# Side-chain requirements for a nanobody against LolA

The binding site of LolA, the bacterial carrier of outer membrane lipoproteins, poses a problem of mixed chemistry. Its helices, strands and loops present aliphatic and aromatic side chains interspersed with charged ones, so a binder must cover nonpolar surface without stranding polar groups. This problem was examined through a ranked series of nanobody variants. All structures and binding effects described here were computed, and none was measured experimentally.

Target sequence: MFRRRLLHHGPSHFRQRGDVLRFRLPRGIARRGRFGLLGLILLLPLLTAWADSWEGLRAAAQGITSLEARFVQKKTLPMLARPFLSEGRFSYQAPDRLRWEYDRPVRSVLIVNGRDIKRYRKERDGWREDTGAALSVMQTVMEEILHWQQGRFDANPHFEATLETGSEPKVTLTPKDPAWRKMLRRIELTLSRRQAGVMQSVRVVEDERSFTLLEFGQVAVNRPLPAARFRDVE

Starting nanobody, the first lead: EVQLVESGGGLVQPGRSLTLSCAASGFTGSDDPDGWYRQAPGKQRELVAAIQQDSTNYADSVKGRFTISRDNAKNSIYLQMNSLRPEDTALYYCARHYMILLLSYIVWGQGTQVTVSS

Co-folded model of the target and the binder:
């Protein structure tokens, strides 16, 4: 008699209660218990899954037809007593239109339409268009930024690329050309954890003491952009 | 591209003065930092003085003796060197940090020799 009842061994009392699971669930989720919690857990990996592969990066970039952002730029150079700070705006219209604008300390605008590039600087008397030799370097830089915005890192003719995946996804670019390696050690791009296809920051490392940090903020994706944004200085 | 040409070097006695000049050609922005570097035999090239807009930076060893200046109308930079010492003997280079978007690169002159000796 006592063996039957003593074998209470009803695992059901400490195994079947599931009280711990229900007890731990948030109140809003507790009504659905196990499904709500599991759904939350599964969402966390999906927020960064787009940055798990080169194909994922390209696919996310294809979903961006336009982009606007503000940026802050900090240049550290040995000859400067203090880092040089700049602020500006970036606009992109797929497939090949860019606007790179500095607002502070001195206003300048760089506009790219396919292969056409124009740069303007604000002077006391108005805007002046640059026609100097620096435009070819600016064109090269803008072509690289366009590749990054398109998610094209691993097939870049000028850089070898590595992708670090996980909670802080990062692309590292190293110049292929030995002449460029003397002036540019690497470029590090951190990818947004909140918005697929979006770069969070860019760090350009020229050498141990010379580097530029660019941080993007206020990113708006796929909003209509006027054609004048890529034509007009203002 | 931009070319930098230094002048004004020479042989001088200790305690005397020299003015180095650097003429830049080609397109340059007024906000680009300019500077003077020097390299003594067997030593690394070191910053002597830099100027960006109205801000200046000097190596500790030359503070109070050397003055950097820029004339934007002539696209030139200068180094006034006073109270010269034997340890100021070096090849002096004009340099411009050409800041373009995310990048910067440095353009060097060919150098001008300064020799301070009796």
């Amino acid at each position: 008699m006592f063996r039957r009842r003593l074998l209470h061994h009803g695992p059901s009392h400490f195994r079947q209660r599931g009280d711990v699971l229900r007890f731990r669930l948030p109140r809003g989720i507790a009504r659905r218990g196990r499904f709500g919690l599991l759904g939350l857990i599964l969402l966390l990996p999906l927020l960064t899954a787009w940055a798990d592969s080169w194909e994922g990066l390209r696919a996310a970039a294809q979903g961006i037809t336009s982009l606007e952002a503000r940026f802050v730029q900090k240049k550290t150079l040995p000859m400067l007593a203090r880092p040089f700070l700049s602020e500006g705006r970036f606009s992109y219209q797929a497939p090949d239109r860019l606007r790179w604008e500095y607002d502070r300390p001195v206003r300048s605008v760089l506009i790219v339409n396919g292969r056409d590039i124009k740069r303007y600087r604000k002077e006391r008397d108005g805007w002046r268009e640059d026609t100097g030799a620096a435009l070819s370097v600016m064109q090269t830089v803008m072509e690289e930024i366009l590749h990054w915005q398109q998610g094209r890192f691993d097939a870049n003719p000028h850089f070898e690329a590595t992708l670090e995946t996980g909670s802080e996804p990062k692309v590292t670019l190293t110049p292929k050309d030995p002449a460029w390696r003397k002036m540019l050690r690497r470029i590090e791009l951190t990818l947004s954890r909140r918005q697929a296809g979006v770069m969070q920051s860019v760090r350009v490392v020229e050498d141990e003491r010379s580097f530029t940090l660019l941080e993007f903020g206020q990113v708006a994706v796929n909003r209509p952009l006027p054609a004048a944004r890529f034509r007009d200085v203002e | 591209e931009v070319q930098l040409v230094e002048s004004g070097g020479g042989l001088v006695q200790p305690g005397r003065s020299l003015t180095l000049s650097c003429a830049a050609s080609g397109f340059t922005g007024s906000d680009d930092p300019d500077g003077w570097y020097r390299q003594a035999p067997g030593k690394q090239r070191e910053l002597v003085a830099a100027i960006q807009q109205d801000s200046t930076n000097y190596a500790d060893s030359v503070k109070g003796r050397f003055t950097i200046s820029r004339d934007n109308a002539k696209n030139s930079i200068y180094l006034q060197m006073n109270s010269l010492r034997p340890e100021d003997t070096a090849l002096y280079y004009c340099a411009r940090h050409y800041m373009i978007l995310l990048l910067s690169y440095i353009v060097w002159g060919q150098g001008t020799q300064v020799t301070v000796s009796s």

Residues are numbered sequentially along each chain, without an antibody numbering scheme. All substitutions were in the binder.

## 1. M99→R + L101→D + L102→F

In CDR3, M99 lay against target K75 and F84, L101 against a patch including target W100 and M138, and L102 against target W100, W148, V204 and L214. The variant was predicted to bind about as well as the starting design and was not retained.

The pose shifted, with D101 forming a salt bridge to target R119, F102 reaching target I145, and R99 keeping target F84. Gains and losses may have cancelled.

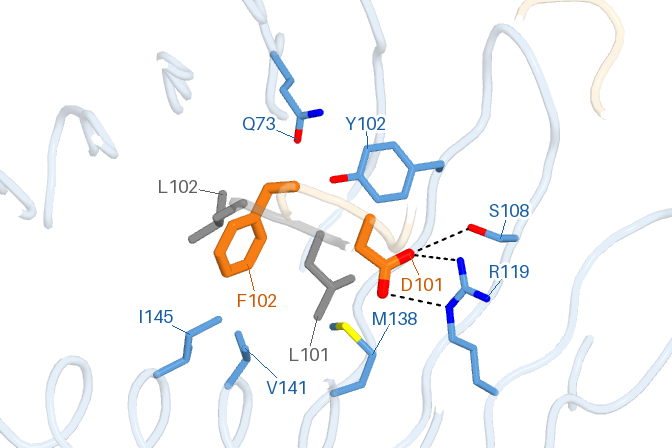
L102→F and L101→D (old side chains gray, new orange) are shown with target residues including Y102, R119 and I145 (blue). The close-ups each come from a single predicted structure, whose polar contacts are dashed; only those that persist from model to model count as bonds in the text.

## 2. N57→Y + L102→D + S104→P

N57 in CDR2 hydrogen-bonded to the backbone of target M79, L102 occupied the pocket beside target W100, and S104 in CDR3 bonded to target E206. The computed outcome, relative to the current lead, was a large loss.

No reliable pose emerged. Burying a carboxylate and removing serine's hydrogen-bond donors were plausible costs, but the substitutions could not be assessed separately.

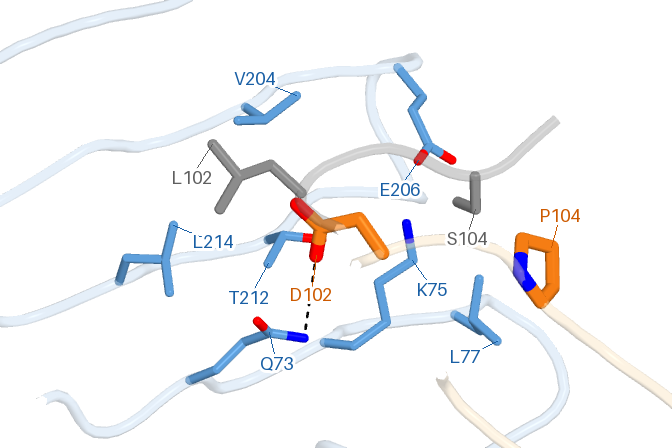
L102→D and S104→P are shown with target K75, V204, E206 and L214.

## 3. F27→L + G35→N + S104→K

In CDR1, F27 grazed target R121 and G35 grazed target M79, while S104 engaged target E206 through both backbone and side chain. The prediction was a worse binder.

The complex could not be modelled with confidence. Lysine might have paired with target E206, but nearby target K75 could have repelled it, and the CDR1 substitutions may also have contributed.

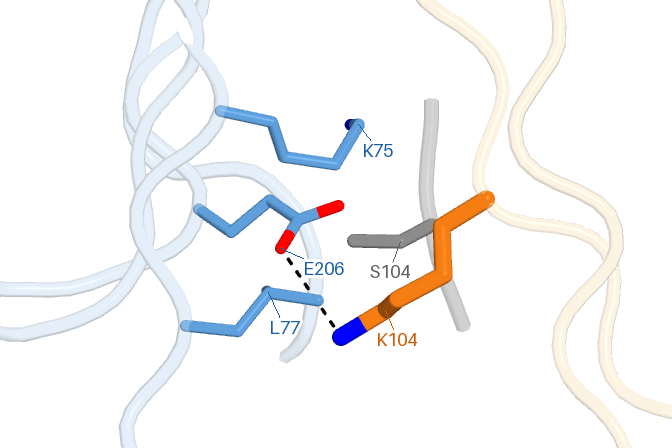
S104→K is shown with target K75, L77 and E206.

## 4. F27→R + D34→A + L102→R

F27 and D34 of CDR1 made marginal contact with target R121 and M79, respectively, whereas L102 sat among nonpolar side chains. This variant was predicted to bind more weakly than the current lead.

Its placement was uncertain. A charge in the hydrophobic pocket was again a likely, though unisolated, cause.

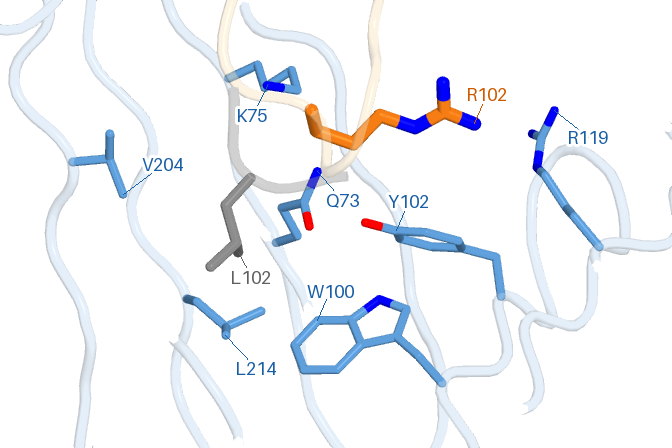
L102→R, superimposed on the earlier design's pose, is shown with target W100, V204 and L214.

## 5. L103→F

L103 in CDR3 touched target V141 and bonded through its backbone to target K75. In the modelled comparison with the current lead, the outcome was neutral.

F103 kept target V141 and reached target L184, I187 and V204. The backbone bond disappeared, however, and binder L101 lost target M138, perhaps offsetting the added packing.

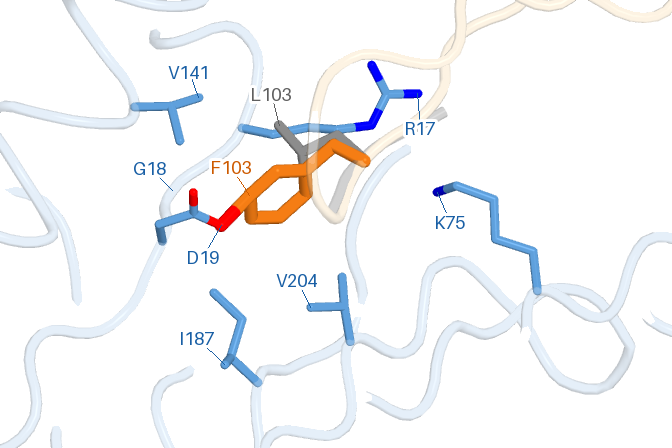
L103→F is shown with target K75, V141, I187 and V204.

## 6. L101→K

L101 rested against target W100, L110, M138, V141 and M142. Lysine brought essentially no change in predicted binding.

K101 kept backbone bonds to target Q73 and K75 but approached the like charge of target R119. In the shifted pose, binder I100 exchanged target V137 and M138 for F84 and Y102, which may have compensated.

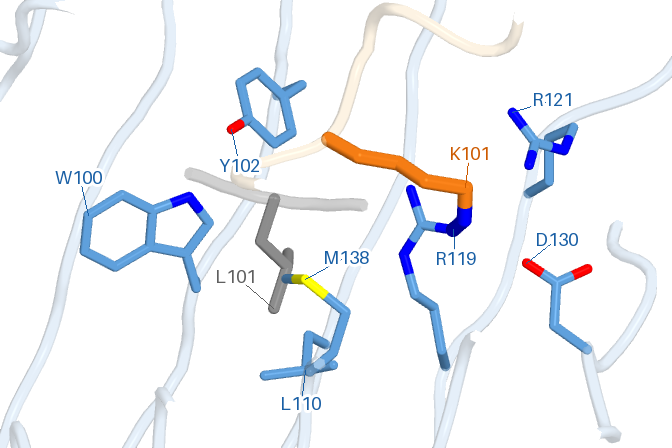
L101→K is shown with target W100, L110, R119 and M138.

## 7. L102→M

L102 contacted target W100, W148, V204 and L214, with backbone bonds to target K75 and T212. The variant was predicted to be a stronger binder and became the current lead.

M102 preserved those bonds and traded target W148 for I145, while binder Q53 gained target P105. The flexible, unbranched side chain probably fitted the pocket better while remaining nonpolar.

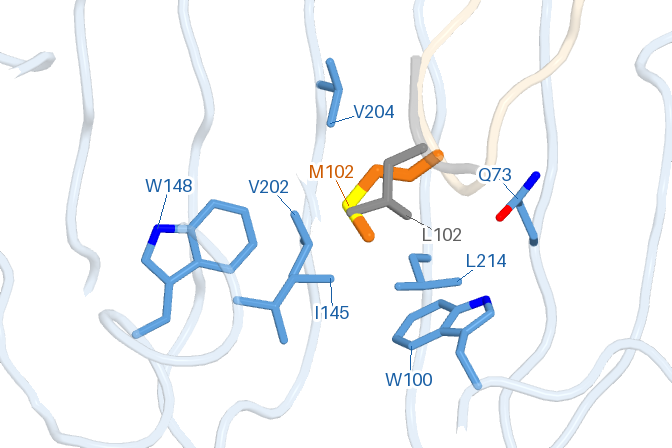
L102→M is shown with target W100, I145, W148 and V204.

## 8. A50→W

A50 in CDR2 placed its methyl group against target M79. Against the current lead, the computed result was a large loss.

W50 found no stable partner and the pose moved, separating binder Y37, Q53 and N57 from target M79, P105 and A81, respectively. The indole was probably too large for the space beside this target loop.

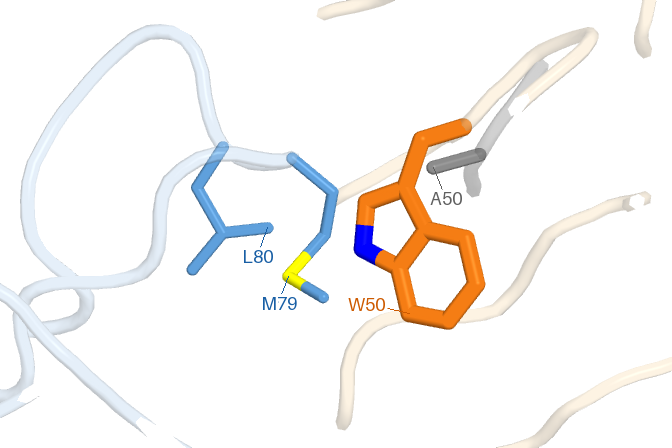
A50→W is shown with target M79 and L80.

## 9. F27→L

F27 lay at the edge of the interface, brushing target R121. Predicted binding was about the same.

L27 only skimmed target A134. The backbone of binder T28 gained a bond to target R121, while binder Q53 lost target P105. This tolerance suggested that the loss in variant 3 owed more to its other substitutions.

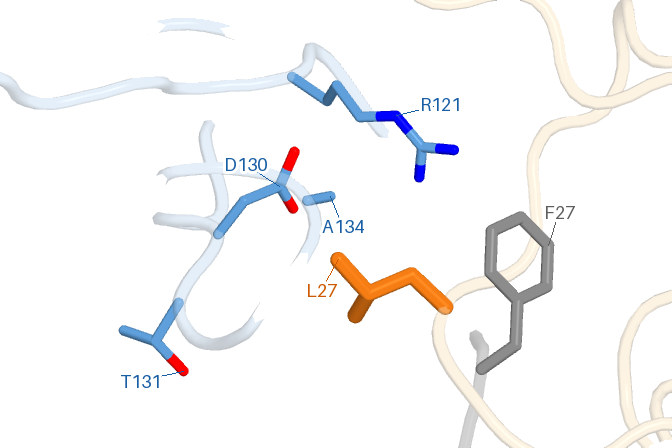
F27→L is shown with target R121, D130, T131 and A134.

## 10. D34→T + Q52→F + M102→F

D34 scarcely reached target M79, Q52 in CDR2 lay on target L80 and F84, and M102 occupied the pocket. The combination was predicted to bind far more strongly and became the current lead.

T34 remained marginal, and F52 kept glutamine's partners. F102 added target W148 to methionine's packing contacts and bonded through its backbone to target Y102. Better nonpolar burial at binder positions 52 and 102 plausibly outweighed contacts lost elsewhere, although no single substitution could be credited.

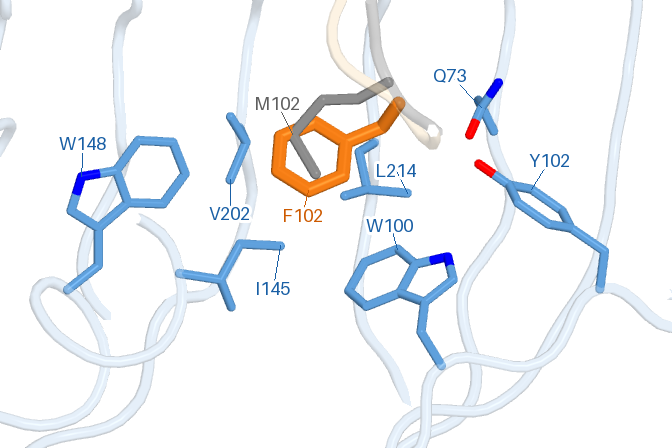
M102→F is shown with target W100, Y102, I145 and W148.

## 11. F52→L

F52 covered target L80 and F84. With the current lead as the reference, the predicted outcome was neither gain nor loss, and phenylalanine stayed.

L52 held the same partners, binder M99 regained target F84, and the backbone of binder S104 bonded to target E206. An aromatic ring thus appeared unnecessary here.

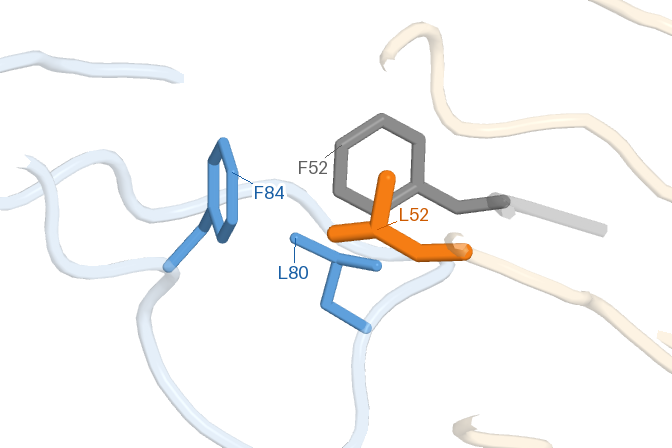
F52→L is shown with target L80 and F84.

## 12. L101→G

L101 now touched target W100, L110, V141 and M142, with a backbone bond to target Y102. Glycine left computed binding roughly unchanged.

Only the backbone bond survived at this position, and binder F102 and L103 lost target W148 and V204, respectively. The contacts did not explain why so much packing was dispensable.

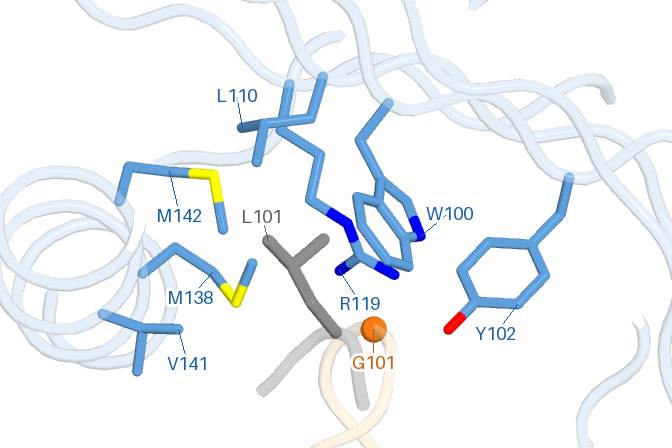
L101→G is shown with target W100, Y102, L110 and V141.

## 13. Y98→R

Y98 in CDR3 had no persistent contact with the target. The arginine variant was predicted to be a stronger binder and replaced the current lead.

R98 made only glancing contact with target A134. Binder M99 regained target F84, but binder H97 lost target M79 and binder L101 lost target W100 and M142. These changes offered no clear reason for the gain.

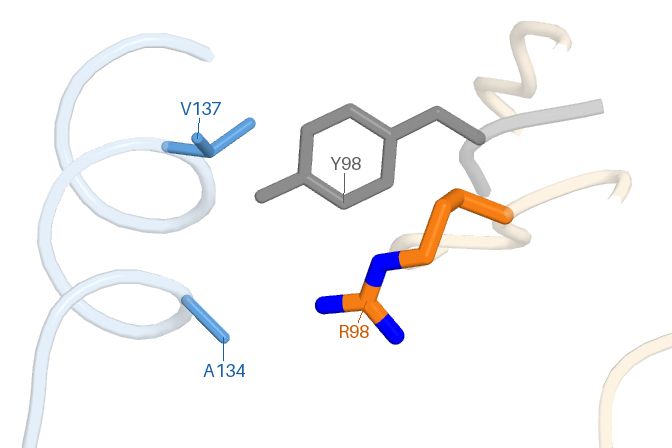
Y98→R is shown with target A134 and V137.

## 14. L101→P

In this lead, L101 met target L110, M138 and V141 and still bonded to target Y102. The modelled outcome was a draw, and leucine was kept.

P101 lost that bond but nestled against target W100, Y102, L110 and M138. Binder F102 reached target I187 and V202 while losing a backbone bond to target K75, so packing may have substituted for hydrogen bonding.

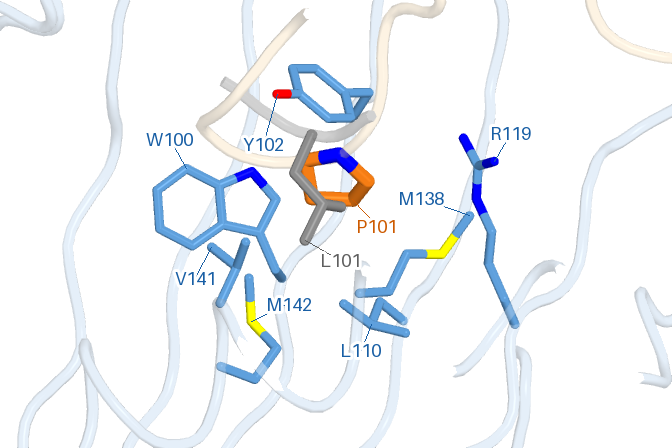
L101→P is shown with target W100, Y102, L110 and M138.

## 15. P33→W

P33 in CDR1 sat against target M79 and L80. The prediction was a far worse binder.

W33 additionally reached target L77 and F84, but the pose shifted, parting binder Y37 from target M79 and binder F52 from target L80. Added bulk, or the loss of proline's rigidity, probably disturbed the fit around this loop.

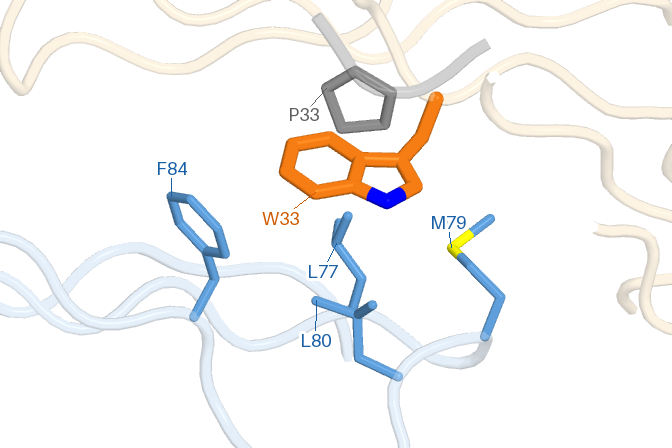
P33→W is shown with target L77, M79, L80 and F84.

## The best design and what the predictions favored

Variant 13 ranked highest, with predicted binding far better than that of the starting design, from which it differed by D34→T + Q52→F + Y98→R + L102→F.

Final sequence: EVQLVESGGGLVQPGRSLTLSCAASGFTGSDDPTGWYRQAPGKQRELVAAIFQDSTNYADSVKGRFTISRDNAKNSIYLQMNSLRPEDTALYYCARHRMILFLSYIVWGQGTQVTVSS

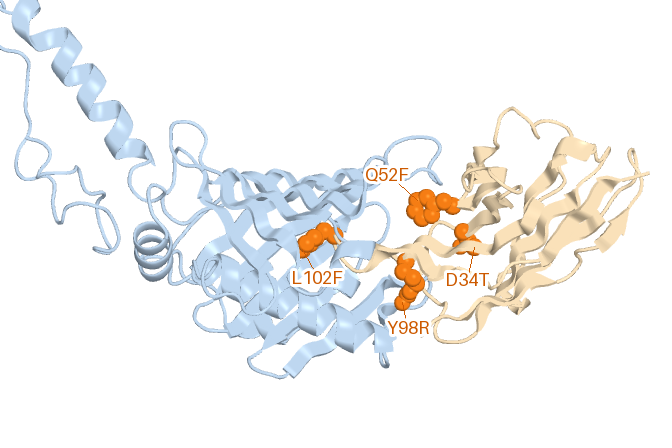
The final complex is shown with LolA in pale blue, the nanobody in pale orange and side chains differing from the start as orange spheres.

The predictions favored a large nonpolar side chain at binder position 102, in the pocket lined by target W100, I145, W148, V204 and L214. Methionine improved on leucine, and phenylalanine featured in the best design, though it was never tested alone. Binder M99, I100 and L103 supplied surrounding packing, while binder S104 hydrogen-bonded to target K75 and E206. Binder position 101 tolerated lysine, glycine and proline despite leucine's extensive contacts, and arginine was preferred to tyrosine at 98 for unclear reasons.

A second surface held the target loop around M79 and L80, using binder P33, Y37, L47, A50, F52 and N57. Here the predictions favored compact residues at 33 and 50 and accepted either phenylalanine or leucine at 52. They argued strongly against tryptophan at 33 or 50, even where it added contacts. On the weaker evidence of combined substitutions, they also disfavored a charge at 102 and proline or lysine at 104.